# Designing a minibinder for a Megamonas acetyltransferase

The target is an acetyltransferase from Megamonas.

Target sequence: MVKLGDNVLVGPKVSFYTAIHPIDAKQREQWLVYAKPITVEDNVWIGGSATILGGVTIGKNAIVGAGAVVTKDVEPNTIVVGNPARVLRKITAEDSKKYQEELAKQKDVNKSEFDYCKPHTCDFNHELGKQNSQRI

Starting binder sequence: QRYVELEIKSPNRLFGDGVTIDGVNISRRVLTFLRSRKRAAKKYNAEPIKLKDGSTLYLSKDGILRVIDRKNGRIIFIYEDRQ

Co-folded model of the target and the binder:
């Protein structure tokens, strides 16, 4: 089971692995395997090409750096990077302030949030469903 | 286990080719399409829907969507907003 909470951003080429195979080669010859669930809590951002291993919970608002390999739980409001993933730092209110300052310097960026659709308010998803259930 | 299970609330937040779970790719298009299925659920509730990529959708009365991965013959359970 992989559970992705609300507003979870998943970059390209992210892989989840729930299957746990034996370390012992004789047990692998017997085709032994079990699964551990993965839970990604709300507002997490998983950078592109990250790998998430079984039994991991990624806490609310956490960030997984691009290319990271997450082998253990990630605490809420935490940035992790690398292989194996390690805590880089906590997320603080200063991060929001710095992002707003950077947006103000950009000439061609919309200073509002990215234009996106929520599941229950966006016609984009409804238009796709209406137009192409036979075309997918 | 022959099943890949995904519960997802915001499929429009997936970038690139969607997500890969135990080697099974679940595309953003499939996930976006599933979001619209609630309005069509009674139309598709009894019959499987074949997609152009060879996947088969099963709509159930409990709102659980089942997708058979055409490459591996796996059944994918996708749960959206089970509340």
């Amino acid at each position: 089971m992989v559970k992705l909470g609300d507003n979870v951003l998943v970059g390209p080429k992210v892989s989840f692995y729930t299957a746990i195979h034996p370390i012992d080669a004789k047990q692998r010859e017997q085709w032994l395997v079990y699964a551990k669930p993965i839970t990604v809590e709300d507002n997490v951002w998983i950078g592109g090409s990250a790998t998430i291993l079984g039994g991991v919970t990624i806490g609310k608002n956490a960030i997984v750096g691009a290319g990271a390999v997450v082998t253990k739980d990630v605490e809420p409001n935490t940035i992790v990077v690398g292989n194996p993933a390690r805590v880089l730092r906590k997320i603080t209110a200063e991060d929001s302030k710095k992002y707003q300052e950077e947006l103000a310097k950009q000439k061609d960026v919309n200073k509002s949030e990215f234009d996106y659709c929520k599941p229950h308010t966006c016609d984009f998803n409804h238009e796709l469903g209406k137009q192409n259930s036979q075309r997918i | 286990q022959r099943y890949v299970e995904l519960e997802i609330k915001s499929p429009n937040r997936l970038f690139g080719d969607g997500v890969t779970i135990d080697g099974v790719n679940i595309s953003r298009r499939v996930l976006t399409f599933l979001r619209s299925r609630k309005r069509a659920a009674k139309k598709y509730n009894a019959e499987p829907i074949k997609l152009k990529d060879g996947s088969t959708l099963y709509l159930s009365k409990d709102g659980i969507l089942r997708v058979i991965d055409r490459k591996n013959g796996r059944i994918i359970f996708i749960y959206e907003d089970r509340q």

All structures and effects on binding described here are inferred by computation, not observed in experiments.

## Strand 2 and the loop that follows it

Trial 1. Binder I21 rests against target V2 and F16, while binder K52 has no steady partner on the target. What does I21→W + K52→T do?

Prediction: The variant is predicted to bind worse than the starting design, which remains the reference, meaning the best design so far. No reliable pose emerges. Tryptophan may be too bulky for this hydrophobic spot, though neither mutation is tested alone.

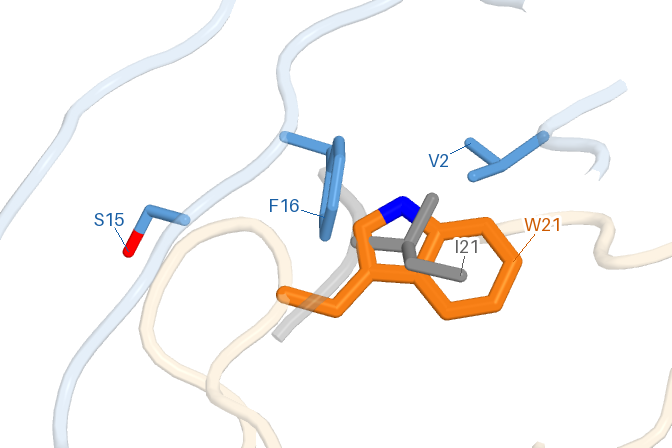
I21→W overlaid on the earlier pose, with the old side chain gray, the new one orange, and target V2, S15 and F16 blue. In every panel, a dashed line is a polar contact in that particular model; the text counts only contacts that most of the models share.

Trial 2. Binder L14, in strand 2, touches target V10, and binder K42, in helix 2, makes no lasting contact. How does L14→Q + K42→N fare?

Prediction: The pair is expected to enhance affinity, and this design becomes the reference. The binder shifts so that Q14 takes over from F15, lying against target L9 and forming a backbone hydrogen bond with target V10. Binder G16 and D17 bond to the backbone of target V10 and K13, respectively, and binder N42 meets target N125. The gain may come from realigned strand pairing more than from glutamine's own chemistry.

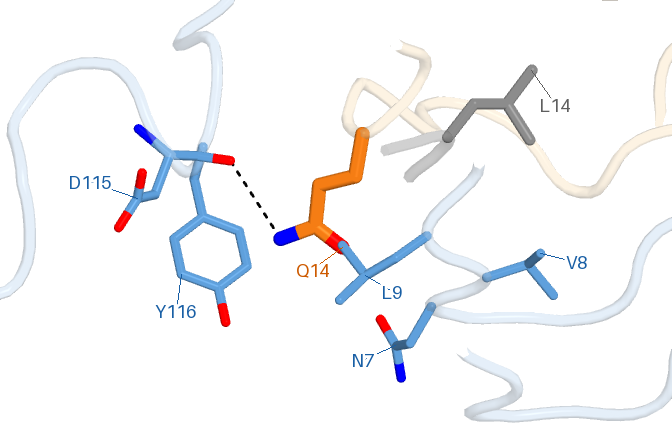
L14→Q in the new pose, near target N7, V8, L9, D115 and Y116.

Trial 3. Binder R13 now leans on target C117, while binder F33, in helix 1, has no steady contact. What follows from R13→V + F33→H?

Prediction: Affinity is expected to fall, so the reference stays. Losing the arginine's contact could matter, but there is no dependable pose to show why.

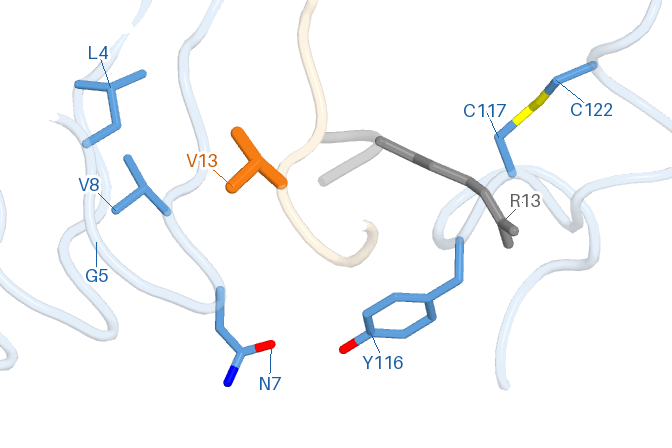
R13→V overlaid on the earlier pose, with target residues including G5, V8 and C117.

Trial 4. Binder R13 touches target C117, and binder R29, in helix 1, touches target F124. Binder Y3 and K52 lack steady contacts. What about Y3→R + R13→V + R29→M + K52→P?

Prediction: This design is predicted to bind far better and becomes the reference. In a shifted pose, binder V13 only grazes target G5 and V8, and the other new residues have no steady partners. Binder N12 settles against target N7 with a backbone hydrogen bond, and binder Q14 adds a backbone bond to target V8. Binder K9 loses its salt bridge to target D6, and binder D17 its bond to target K13.

Extended backbone pairing plausibly outweighs those losses. Since R13→V also appears in trial 3, the outcome seems to depend on the mutations accompanying it.

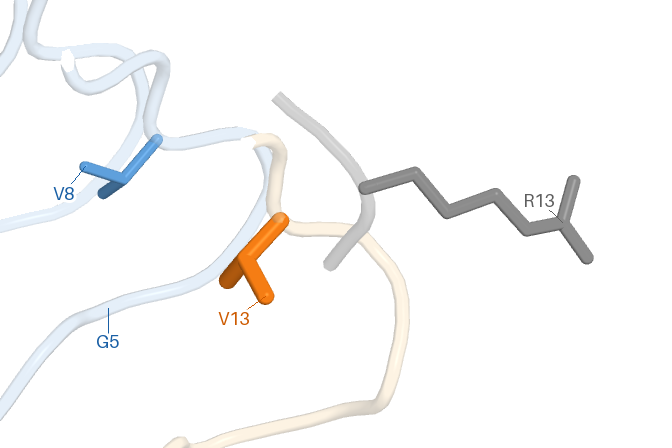
R13→V in the new pose, beside target G5 and V8.

## Strands 1 and 2 and their adjoining loops

Trial 5. Binder E7, in strand 1, pairs with the backbone of target V2 and L4 and touches target K3. Binder G16 bonds to the backbone of target V10. What does E7→L + G16→K do?

Prediction: It is expected to reduce affinity sharply and is not kept. Both positions retain their backbone bonds, with binder L7 also reaching target M1 and binder K16 reaching target G11 and P12. The pose moves, however: despite new contacts around target D6 and V8, binder I8 leaves target L4 and binder K9 loses a salt bridge to target D42. A side chain at binder position 16 may push the chain out of place, and leucine cannot offer glutamate's charge complement to target K3.

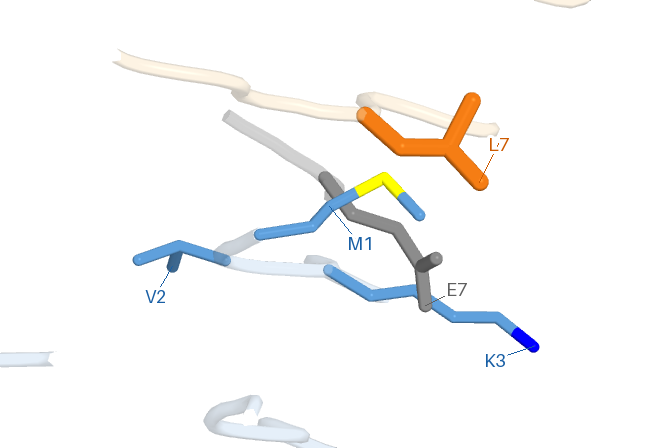
E7→L in the new pose, beside target M1, V2 and K3.

Trial 6. Binder V13 brushes target G5 and V8, and binder F15 nestles against target L4 and V10. How does V13→A + F15→E compare?

Prediction: The variant is predicted to bind far worse, leaving the reference unchanged. Both new residues make only glancing contact, and as the binder shifts, its K9 loses hold of target L4, G5 and D42. A likely cause is replacing an aromatic ring with a charge on a hydrophobic patch, though the alanine may contribute.

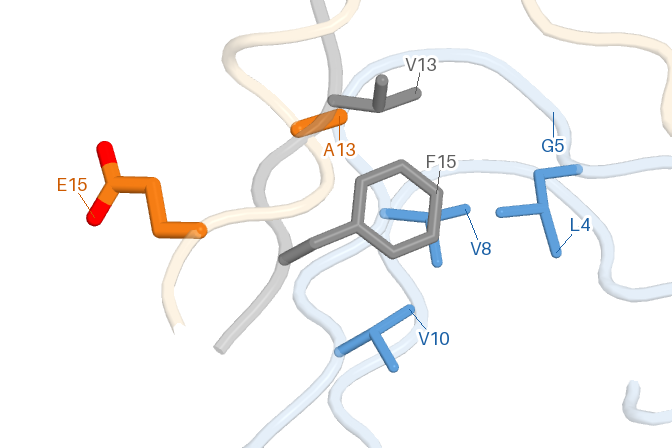
V13→A + F15→E with target L4, G5, V8 and V10.

Trial 7. Binder F15 covers target L4 and V10. Binder T20 pairs with the backbone of target V14 and F16 and hydrogen-bonds to target S15. What happens with F15→W + T20→S?

Prediction: A large drop in affinity is expected, and the pair is set aside. Both new residues keep the same partners, so the contacts do not explain the result. Tryptophan may fit less snugly, or serine may hold the extended backbone less firmly than branched threonine.

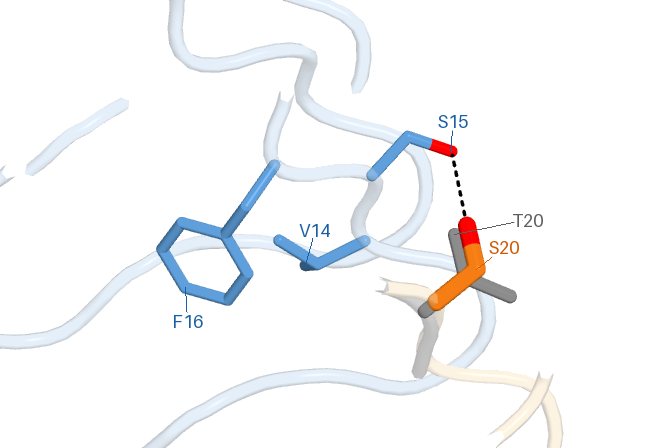
T20→S with target V14, S15 and F16.

Trial 8. Binder L6 sits against target V2 and L4, while binder Q14 pairs with target V8 and V10 and touches target L9. Binder G18 skims target K13 and V14, and binder N45 has no steady contact. What comes of L6→I + Q14→I + G18→D + N45→D?

Prediction: This combination is predicted to bind far worse, so the reference stands. In the altered pose, binder I14 keeps the glutamine's contacts and binder D18 meets target K13, but binder I6 reaches only target V2. Losing target L4 may be costly, suggesting that side-chain shape matters even between isomers.

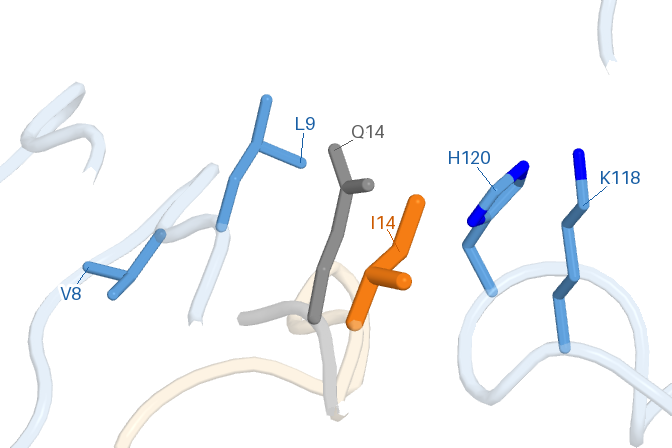
Q14→I in the new pose, near target V8, L9, K118 and H120.

Trial 9. Binder E5 touches target M1 and pairs with target V2, binder F15 covers target L4 and V10, and binder G16 bonds to target V10. Binder D22 lies along target Y17 and T18, hydrogen-bonding to target F16, T18 and A19. What does E5→M + F15→M + G16→L + D22→I do?

Prediction: The set is expected to reduce affinity greatly and is dropped. The binder cannot be placed reliably. Isoleucine cannot reproduce aspartate's side-chain hydrogen bonds, which is one plausible cause among several.

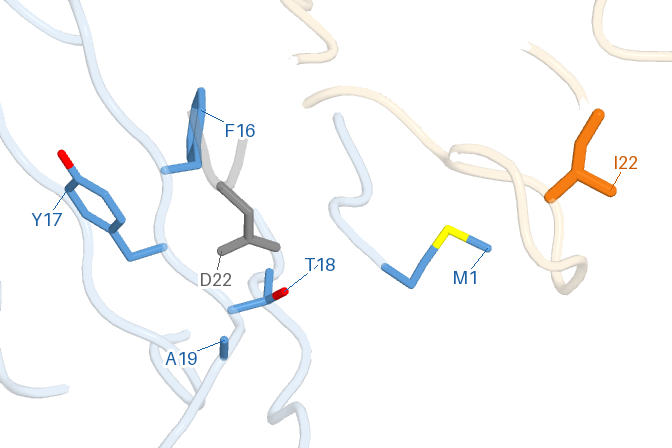
D22→I overlaid on the earlier pose, near target M1, F16, Y17, T18 and A19.

Trial 10. Binder L6 contacts target V2 and L4, and binder V13 lies just within reach of target G5 and V8. How does L6→M + V13→W fare?

Prediction: The design is predicted to bind far worse and is not carried forward. No convincing pose is found. Tryptophan might crowd the paired strands, while flexible methionine might fill leucine's place poorly.

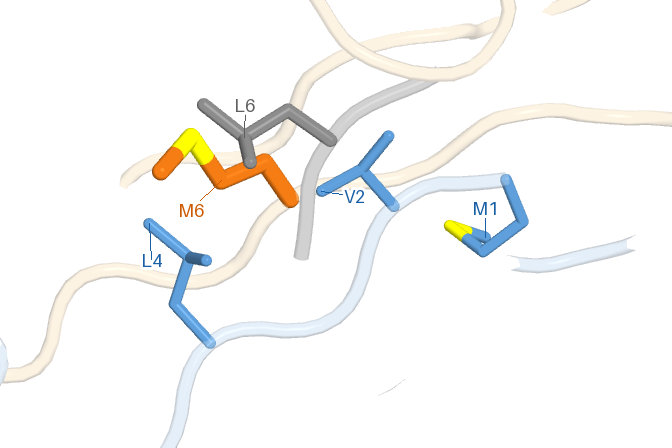
L6→M overlaid on the earlier pose, beside target M1, V2 and L4.

Trial 11. Binder L6 touches target V2 and L4, and binder K9 engages target L4, G5 and D42. Binder N12 pairs with target N7, and binder D22 holds the target stretch from F16 to A19. What follows from L6→V + K9→R + N12→H + D22→E?

Prediction: Much lower affinity is expected, and the reference is retained. The pose is too uncertain to interpret. These mutations largely preserve chemical character but change reach, so the site may require precise side-chain lengths.

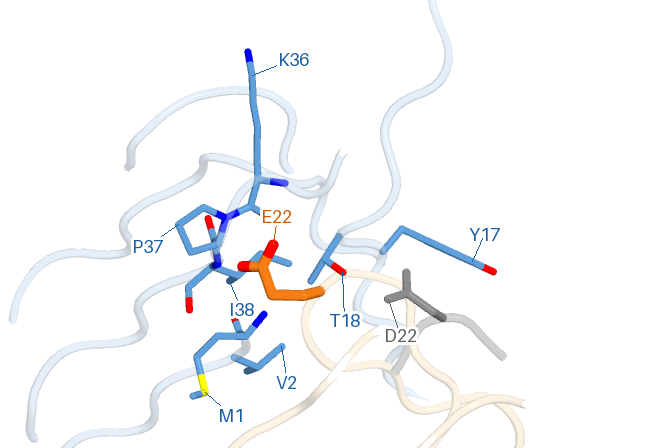
D22→E overlaid on the earlier pose, with target residues including Y17, T18 and K36.

## The helices beside the interface

Trial 12. Neither binder F33, in helix 1, nor binder K43, in helix 2, touches the target consistently. What does F33→H + K43→R do?

Prediction: The variant is predicted to bind better and becomes the reference. The pose shifts, yet neither new residue gains a steady partner, so direct contacts do not explain the gain. F33→H is also part of the unfavorable trial 3, again suggesting that context matters.

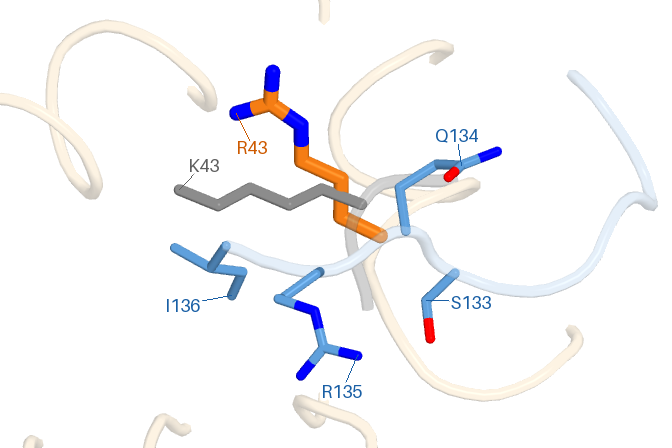
K43→R in the new pose, with target S133, Q134, R135 and I136.

Trial 13. Binder R39, in helix 2, grazes target F124, while binder S36, N42 and R43 have no steady contacts in the reference. What about S36→D + R39→D + N42→K + R43→K?

Prediction: These mutations are expected to reduce affinity substantially, and none is kept. No new residue holds the target. As the pose moves, binder D17 and T20 lose hydrogen bonds to target K13 and S15, respectively, although binder E7 meets target K3 and binder D17 meets target P12. Added negative charge may reposition the helix and disturb the distant binding loop.

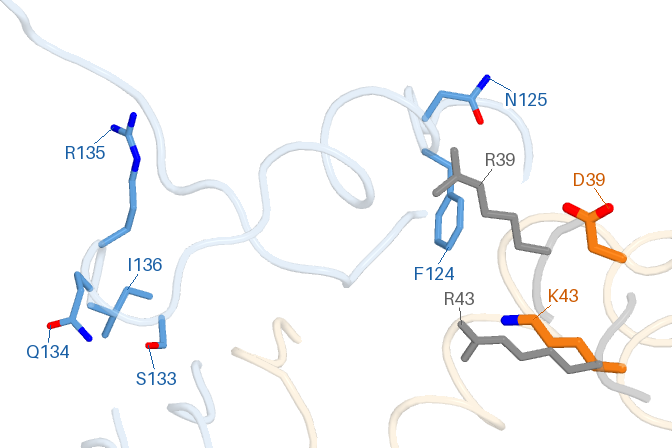
R39→D + R43→K with target F124, N125 and S133 through I136.

## The loops and the edges of the interface

Trial 14. Binder G16 bonds to the backbone of target V10, and binder K61 sits in a loop without steady contact. How does G16→N + K61→N compare?

Prediction: It is predicted to bind far worse, so the reference holds. Binder N16 keeps the bond and adds contact with target G11 and P12, but the pose shifts and binder V19 leaves target V14. As with lysine in trial 5, a side chain here may gain local contact at the expense of the wider fit.

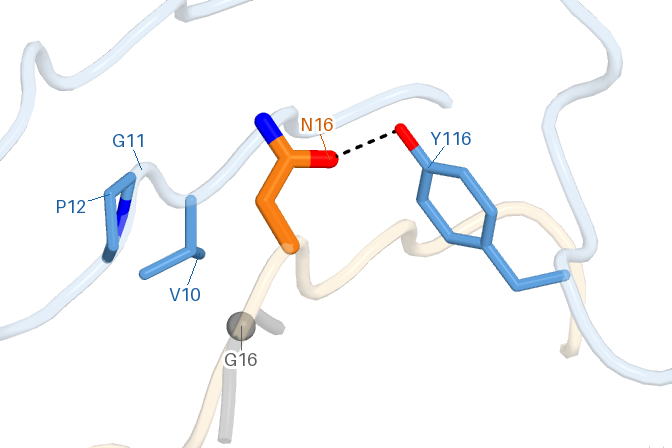
G16→N in the new pose, near target V10, G11, P12 and Y116.

Trial 15. Binder E47, in a loop, and binder E80, in strand 6, have no steady target partners. What happens with E47→V + E80→D?

Prediction: Affinity is expected to fall steeply, and the pair is discarded. The pose changes while both positions stay out of steady contact. The contacts offer no explanation, though an effect on the binder's own fold is possible.

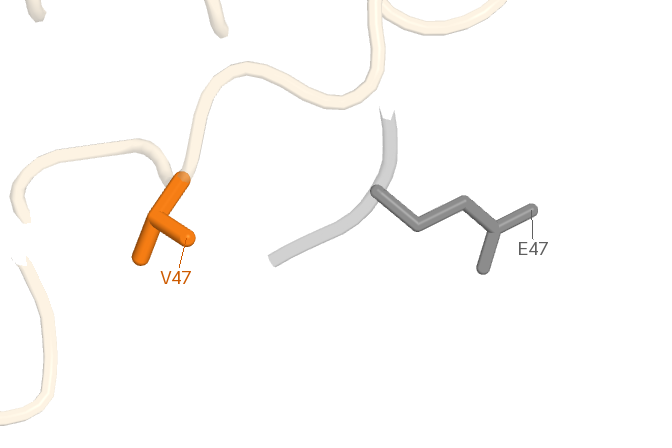
E47→V in the new pose, with no target residue close enough to draw.

Trial 16. Binder E5 lies against target M1 and pairs with target V2, while binder N45 has no lasting contact. What does E5→M + N45→L do?

Prediction: The variant is predicted to bind far worse, and the reference is unchanged. Binder M5 keeps the backbone bond but loses target M1. In the shifted pose, binder E7 and V13 settle against target K3 and V8, respectively, while binder I8 leaves target L4. Looser packing along strand 1 may be responsible, although N45→L could also contribute.

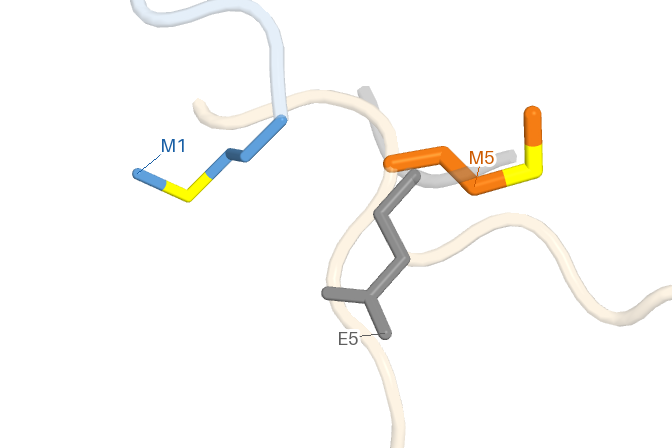
E5→M beside target M1.

## The whole interface

The best design overall comes from trial 12 and is predicted to bind far better than the start, with a confidently modelled interface. It carries Y3→R + R13→V + L14→Q + R29→M + F33→H + K42→N + K43→R + K52→P.

Final binder sequence: QRRVELEIKSPNVQFGDGVTIDGVNISRMVLTHLRSRKRAANRYNAEPIKLPDGSTLYLSKDGILRVIDRKNGRIIFIYEDRQ

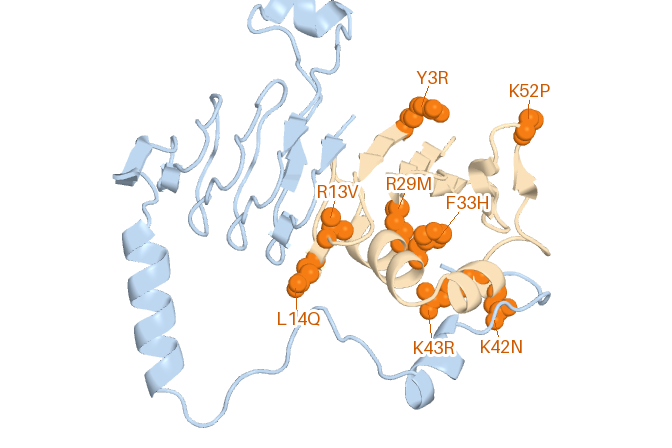
The final complex, with the target pale blue, the binder pale orange, and side chains that differ from the start as orange spheres.

The predictions favor a binder that follows the target's backbone from V2 to F16 with hydrogen bonds. Binder E5, E7, K9, N12, Q14, G16, D17, T20 and D22 supply this pairing. Between them, hydrophobic binder residues L6, I8, F15, V19 and I21 cover target V2, L4, V10, V14 and F16.

Because every trial combines mutations, preferences at single positions remain inferences. On the binder, the predictions favor leucine at 6, phenylalanine at 15, glycine at 16, and moderately sized hydrophobic residues over tryptophan at 13 and 21. They also favor glutamate at 5 and 7, lysine at 9 for the salt bridge to target D42, threonine at 20 beside target S15, and a short aspartate at 22 to bond with target T18 and A19.

The changes to avoid are those that accompany predicted losses: charge on the hydrophobic patch, a side chain at binder position 16, and even conservative swaps at binder positions 6, 15 and 22. Mutations away from the interface can move predicted affinity in either direction, so those positions should not be treated as free to vary.